The target is a plant O-methyltransferase dimerisation domain-containing protein from Helotiales, possibly a single domain of it.

Target sequence: MGSTESDVVSKAEAILAAAKKYNGNRQERYELMKQLDLLYLELEDPVDALMRQWTFMNTSTSLDVMVKMGAFEKMPKQGSITAEELGKLIKLPTGIVVRLMRMLTGTGVVALTGEDTYAHTPKSMAYLEGAAVDFFNLWSVYA

Starting minibinder sequence: MFDDDLEEDIEDGLELASILKKKFGSVSKSLLENLFFIGVFGSIAEKYDIPVSIEDLEKKLEDFLKKV

Every structure and outcome here is a computed prediction, and no binding has been measured.

## Design 1: G13M/L31F

In the binder, G13 on helix 1 has no steady target contact, and L31 on helix 2 only grazes the target's T61, D64 and K68. Predicted binding improves after G13M/L31F, making this the working design. M13 lies against the target's R99 and F31 against T61, D64 and V65, although the binder's L16 leaves V65. Both larger side chains probably fill empty space, and either could explain the gain.

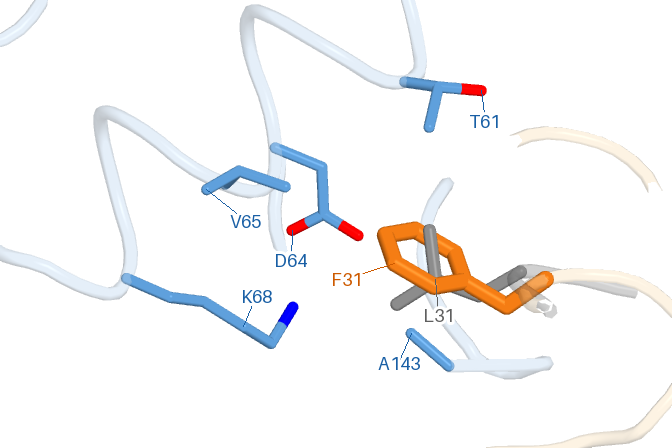
L31F near T61, D64 and V65, with the old side chain gray, the new one orange and target residues blue. The close-ups each come from a single predicted structure, whose polar contacts are dashed; a bond that most other predictions lack is treated as absent in the text.

## Design 2: K23Q/S30R

K23 on helix 1 rests on the target's M69, while S30 on helix 2 makes no lasting contact. Predicted affinity stays near that of the working design, which is kept. Q23 still meets M69 and R30 finds no partner, suggesting that position 23 needs its carbon chain more than its charge.

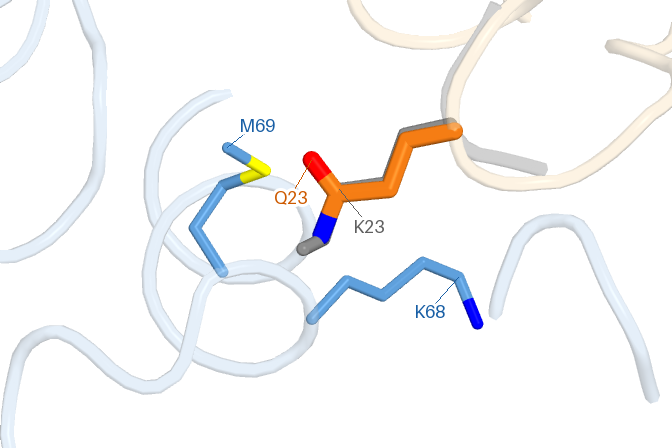
K23Q beside the target's K68 and M69.

## Design 3: E8D/F31Y

E8 on helix 1 brushes the target's R99, and F31 covers T61, D64 and V65. The pair is predicted to be neutral for binding and is not adopted. D8 remains marginal. Y31 keeps the ring's contacts, reaches the target's V141 and hydrogen-bonds to D64, but the binder's L20 loses V65. The new bond may merely repay the cost of taking its polar groups out of water.

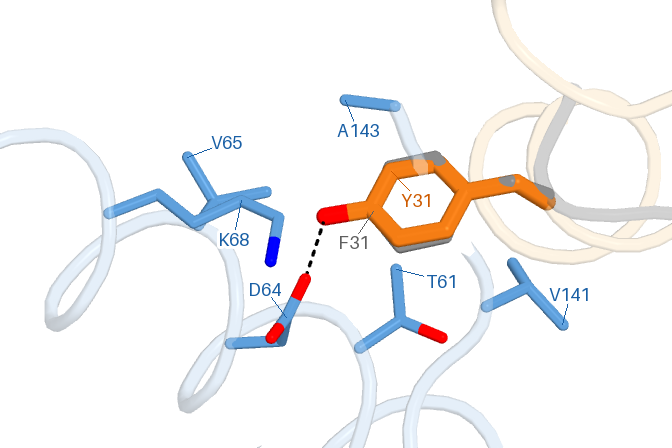
F31Y among the target's T61, D64, V65 and V141.

## Design 4: E15I/F24K

On helix 1, E15 leans on the target's I96, and F24 on K68 and M69. Carrying E15I/F24K, the binder is predicted to bind less well than the working design. I15 retains I96 and the binder's L16 regains V65, but K24 trades its position's former partners for the target's Y142. Losing the ring's nonpolar cover, and putting a positive charge near K68, may be the cost.

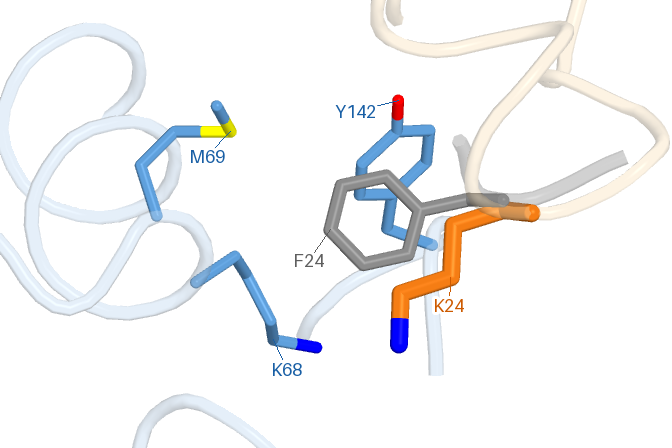
F24K with the target's K68, M69 and Y142.

## Design 5: L16K/L35F/F37L/I44K

L16 sits against the target's I96 and L100, and loop residue I44 against M51 and W54. On helix 2, L35 skims the target's T61 and F37 skims N58. Once these changes are in, predicted affinity is far lower, and the binder has no reliable placement. Burying a lysine at the hydrophobic site of L16 is a plausible cause, though the changes cannot be separated.

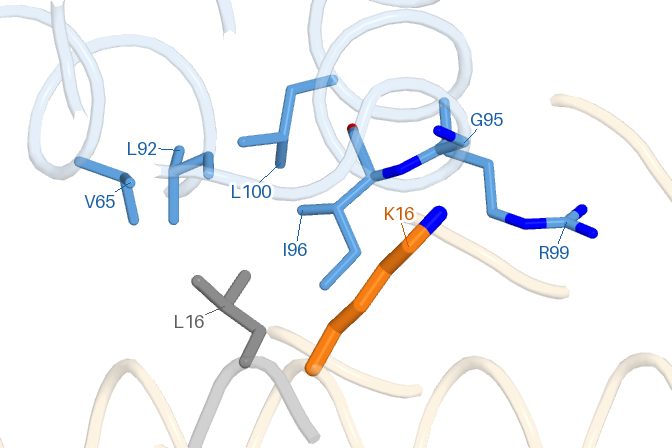
L16K, laid onto the earlier design's pose, near the target's V65, I96 and L100.

## Design 6: F24I/F37Y

F24 spans the target's K68 and M69, while F37 hardly reaches N58. Modelled binding deteriorates after F24I/F37Y. Y37 meets the target's M57 and the binder's L16 regains V65, but I24 holds only K68. Both replacements of F24 lose M69, which suggests that the ring's reach matters, though neither is tested alone.

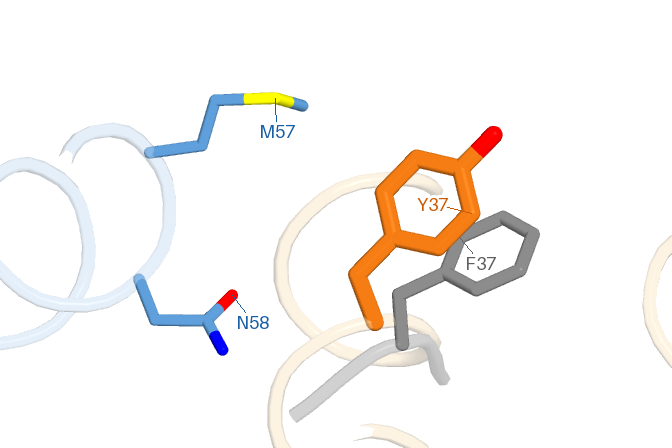
F37Y beside the target's M57 and N58.

## Design 7: L16M/I44M

L16 contacts the target's I96 and L100, and I44 contacts M51 and W54. Predicted affinity declines from the working design. M16 keeps I96 but swaps L100 for V65 and L92, while M44 has no stable contact. The binder's L20 and F24 also lose the target's V65 and M69, respectively. Methionine is hydrophobic too, but its longer, flexible shape may unsettle the neighbouring packing.

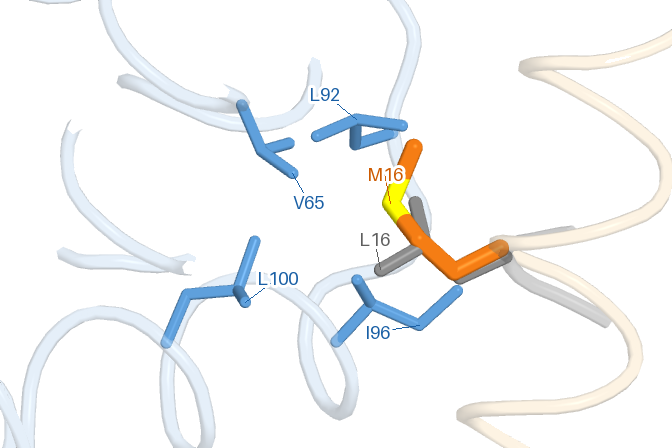
L16M among the target's V65, L92, I96 and L100.

## Design 8: E8D/S30F/I38P/K60I

I38, within helix 2, packs against the target's N58 and T61. E8 grazes R99, and neither S30 nor K60 on helix 3 engages the target. Together the changes are a large predicted setback, leaving no dependable docked structure. Proline is the likeliest culprit, since it lacks the backbone NH a helix needs and would distort this one at the interface.

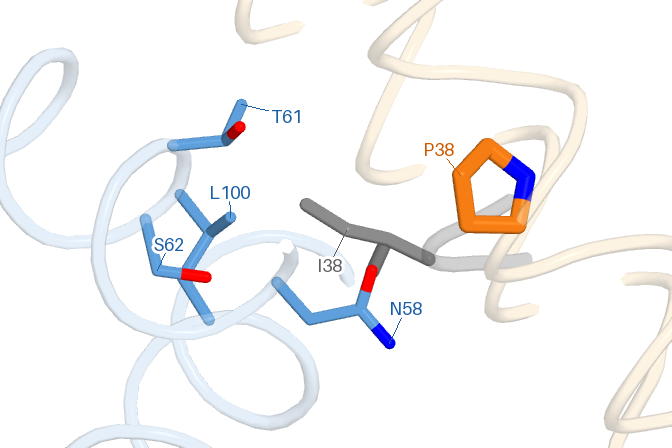
I38P, laid onto the earlier design's pose, near the target's N58, T61 and S62.

## Design 9: E8I/L35F

E8 and L35 make only glancing contact, with the target's R99 and T61 respectively. With E8I/L35F, the binder is greatly impaired in predicted binding, and its position is uncertain. Such light contacts do not explain the result. L35F also appears in design 5, so the ring may crowd the binder's own packing, but losing an acid near R99 could contribute.

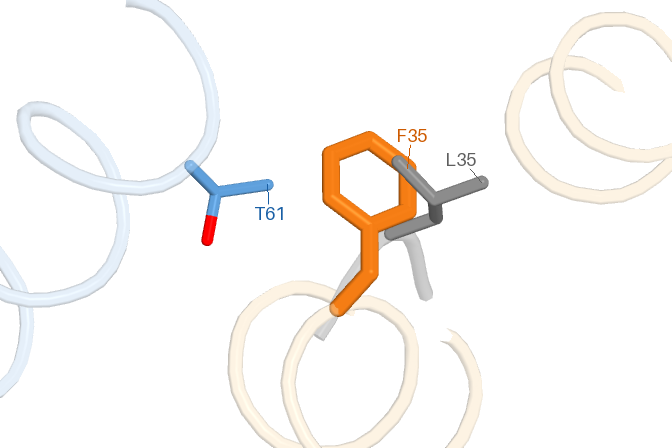
L35F near the target's T61.

## Design 10: M13L/F31K

M13 rests on the target's R99, and F31 on T61, D64 and V65. With both replaced, affinity is expected to be much lower, and no convincing complex emerges. Lysine could in principle pair with D64, but it lacks the flat surface shared by phenylalanine and tyrosine. That loss is a likely reason, though M13L may share the blame.

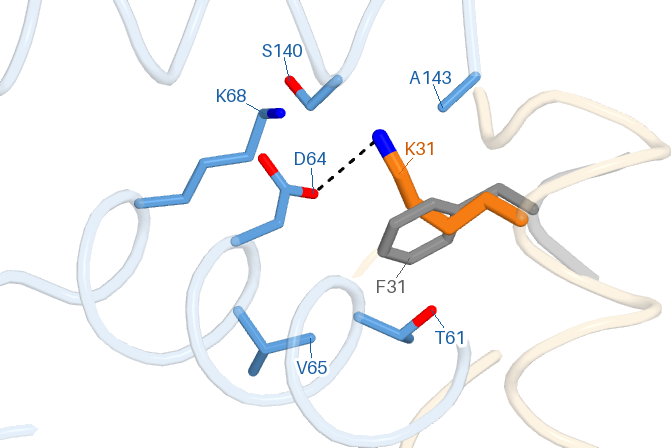
F31K near the target's T61, D64, V65 and K68.

## Design 11: M1G/G42N

Neither M1 at the binder's N terminus nor G42 on helix 2 touches the target consistently. Predicted binding improves after M1G/G42N, and this becomes the working design. G1 remains free, whereas N42 nestles against the target's R99 and R102, hydrogen-bonding to the R99 backbone and to R102. Its amide can both donate and accept hydrogen bonds, making it the more probable source of the gain.

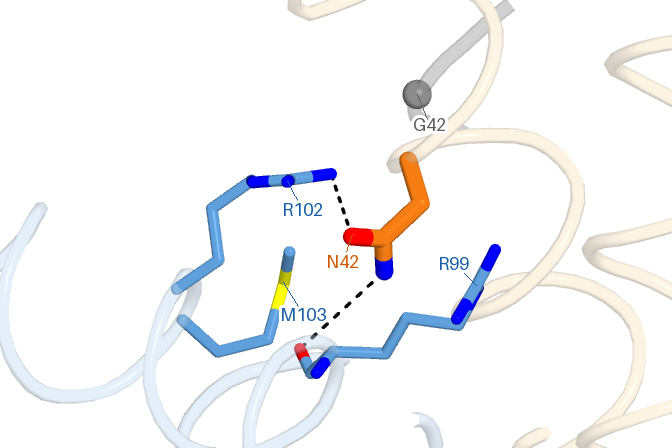
G42N beside the target's R99, R102 and M103.

## Design 12: E15W/F37Y

E15 lies on the target's I96, and F37 now lies on W54. Predicted affinity falls far below the working design, with no trustworthy binding arrangement. Tryptophan may be too bulky beside I96. However, F37Y also accompanies the decline in design 6, so its added hydroxyl remains a suspect.

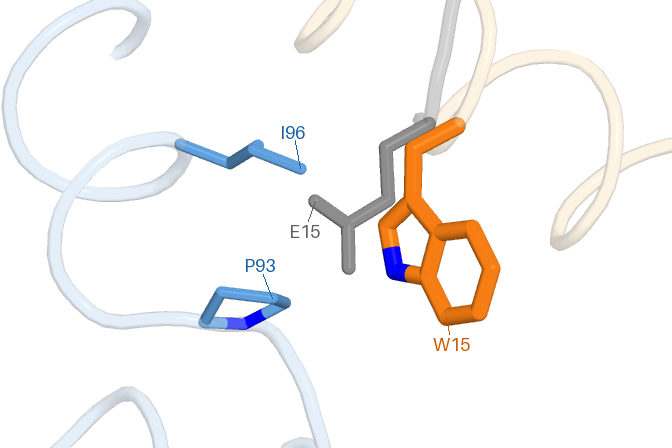
E15W near the target's P93 and I96.

## Design 13: D9N/I50L

D9 on helix 1 forms a salt bridge with the target's R99, and loop residue I50 has no regular partner. The pair is a predicted improvement and is carried forward. N9 hydrogen-bonds to R99 and packs against it, L50 just reaches the target's W54, and the binder's N42 stops packing on R102. A neutral amide seems sufficient here, perhaps because the binder's D12 can supply the countercharge to R99.

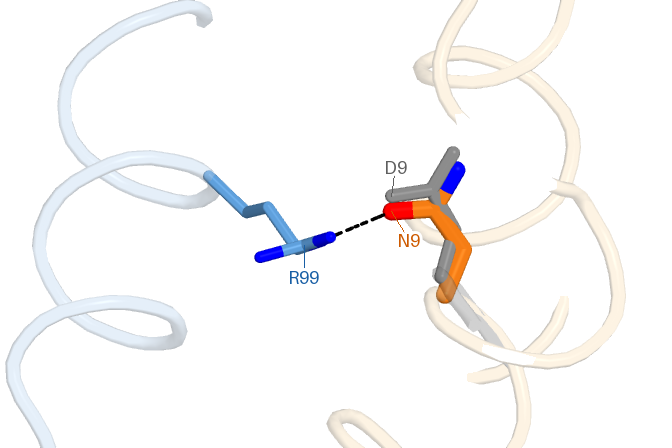
D9N beside the target's R99.

## Design 14: L32A/I44K/E62K/D63E

I44 contacts the target's W54, while L32 on helix 2 and E62 and D63 on helix 3 have no steady target contact. Carrying these changes, the binder is improved in predicted binding and becomes the working design. K44 only brushes the target's M51, and the other new residues stay out of contact.

The gains appear elsewhere: the binder's Y48 packs against and hydrogen-bonds to the target's D48, and F31 reaches Y142, although F41 loses M51. The interface may have resettled, with no single change clearly responsible. Lysine is evidently tolerated at position 44 here, making it a weaker suspect for design 5.

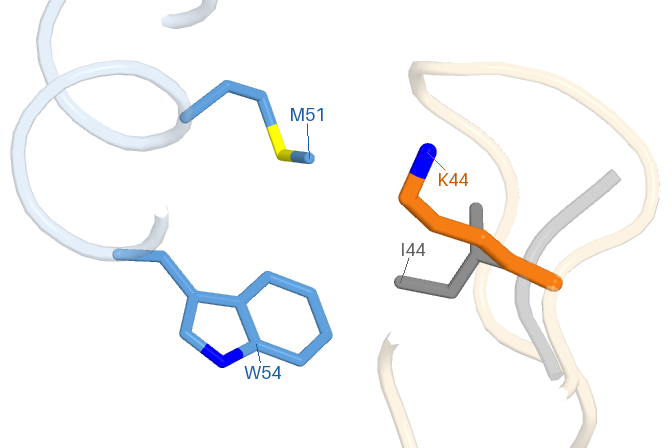
I44K near the target's M51 and W54.

## Design 15: E33T/Y48P

E33 on helix 2 does not engage the target. Loop residue Y48 covers the target's V47, D48 and M51 and hydrogen-bonds to D48. Once both change, predicted affinity is lower. T33 stays out of contact and P48 barely reaches V47 and M51. The binder's F2, F31 and F37 also lose R102, Y142 and W54, respectively. Proline offers neither tyrosine's reach nor its hydroxyl, so it probably removes an anchor.

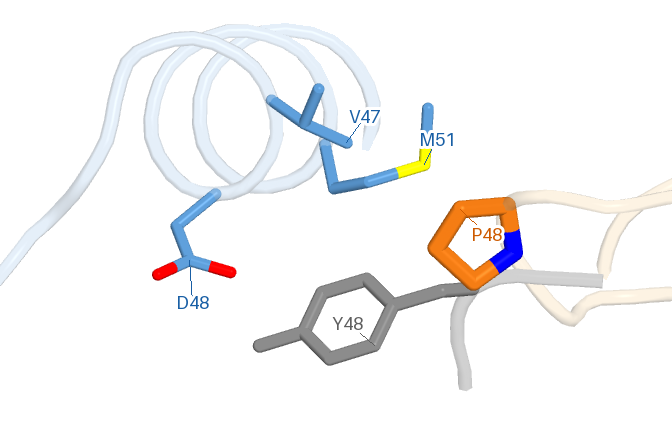
Y48P with the target's V47, D48 and M51.

## Design 16: F2W/I19E

F2, in the N-terminal loop, rests on the target's R102, and I19 on helix 1 covers L92 and P93. Computed binding deteriorates sharply after F2W/I19E. W2 finds no lasting contact and E19 keeps only L92. Elsewhere, small gains at the binder's L16 and N42 accompany lost packing at N9 and L20 and a lost hydrogen bond at Y48. A carboxylate probably suits the nonpolar L92 and P93 patch poorly, though the loss of F2 may matter too.

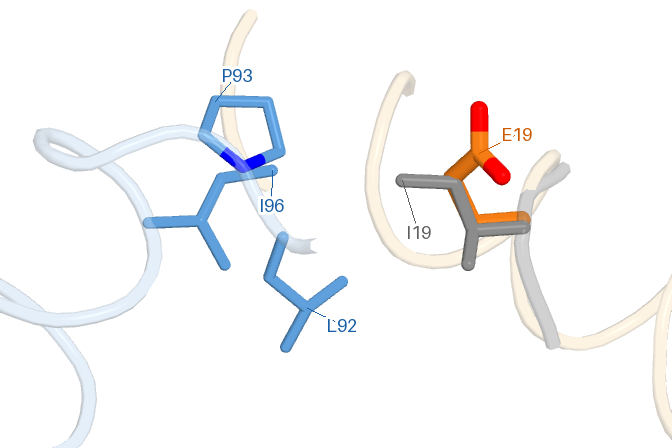
I19E near the target's L92, P93 and I96.

## Design 17: N9V/F31L/N42G/L50I

N9 hydrogen-bonds to the target's R99, and N42 to the R99 backbone and R102. F31 covers T61, D64, V65 and Y142, and L50 now packs against W54. Predicted affinity declines from the working design. V9 keeps the packing on R99 without the bond, L31 and G42 barely reach the target, and I50 loses contact. The binder's F2, M13 and Y48 shed packing too. Positions 31, 42 and 50 have reverted to their starting residues, so the decline supports the earlier gains without ranking them.

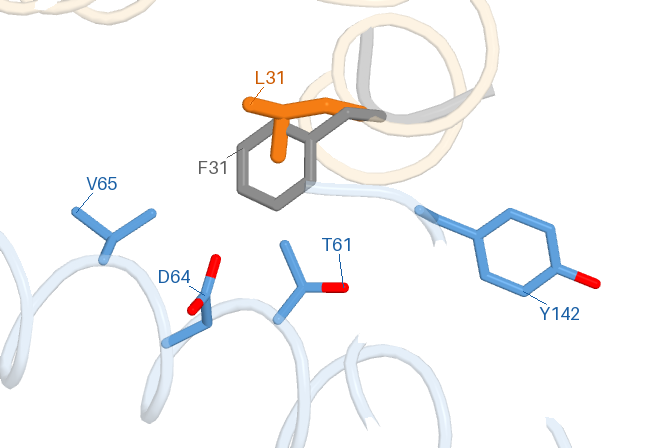
F31L with the target's T61, D64, V65 and Y142.

## What the predictions favor

Design 14 is the best overall, with a confidently modelled interface and far better predicted binding than the start. It carries M1G/D9N/G13M/L31F/L32A/G42N/I44K/I50L/E62K/D63E.

Final sequence: GFDDDLEENIEDMLELASILKKKFGSVSKSFAENLFFIGVFNSKAEKYDLPVSIEDLEKKLKEFLKKV

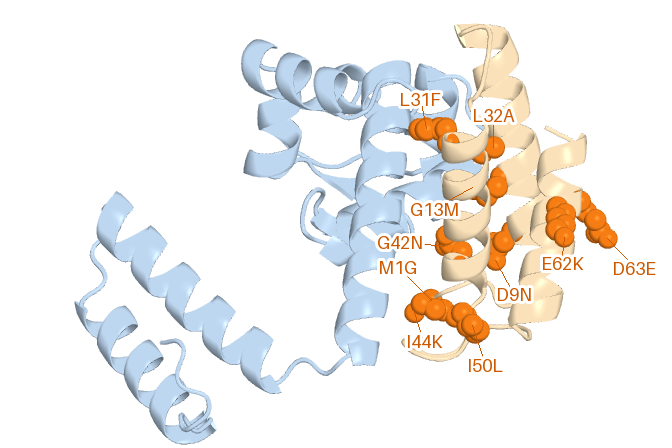
The final complex, with the target pale blue, the binder pale orange and side chains that differ from the start as orange spheres.

Along helix 1, the predictions favor well-fitted hydrophobic side chains: L16 against the target's I96 and L100, I19 against L92 and P93, L20 against V65, and F24 over K68 and M69. Helix 2 adds an aromatic ring at position 31, phenylalanine or tyrosine, over the target's T61, D64 and V65, with I38 beside N58 and T61. The binder's F37, V40, F41 and L50 gather around the target's W54, and Y48 gives both a ring and a hydrogen bond to the target's D48.

The target's R99 and R102 appear to want polar partners together with packing. The binder's amides N9 and N42 give hydrogen bonds, D3 and D12 form salt bridges with R99, and M13 and F2 lie against the arginines.

The predictions disfavor charges at binder positions 16, 19, 24 and 31, proline at 38 or 48, and extra bulk at 15, 35 or 37. Each of these is tried only alongside other changes, so the individual warnings remain inferences.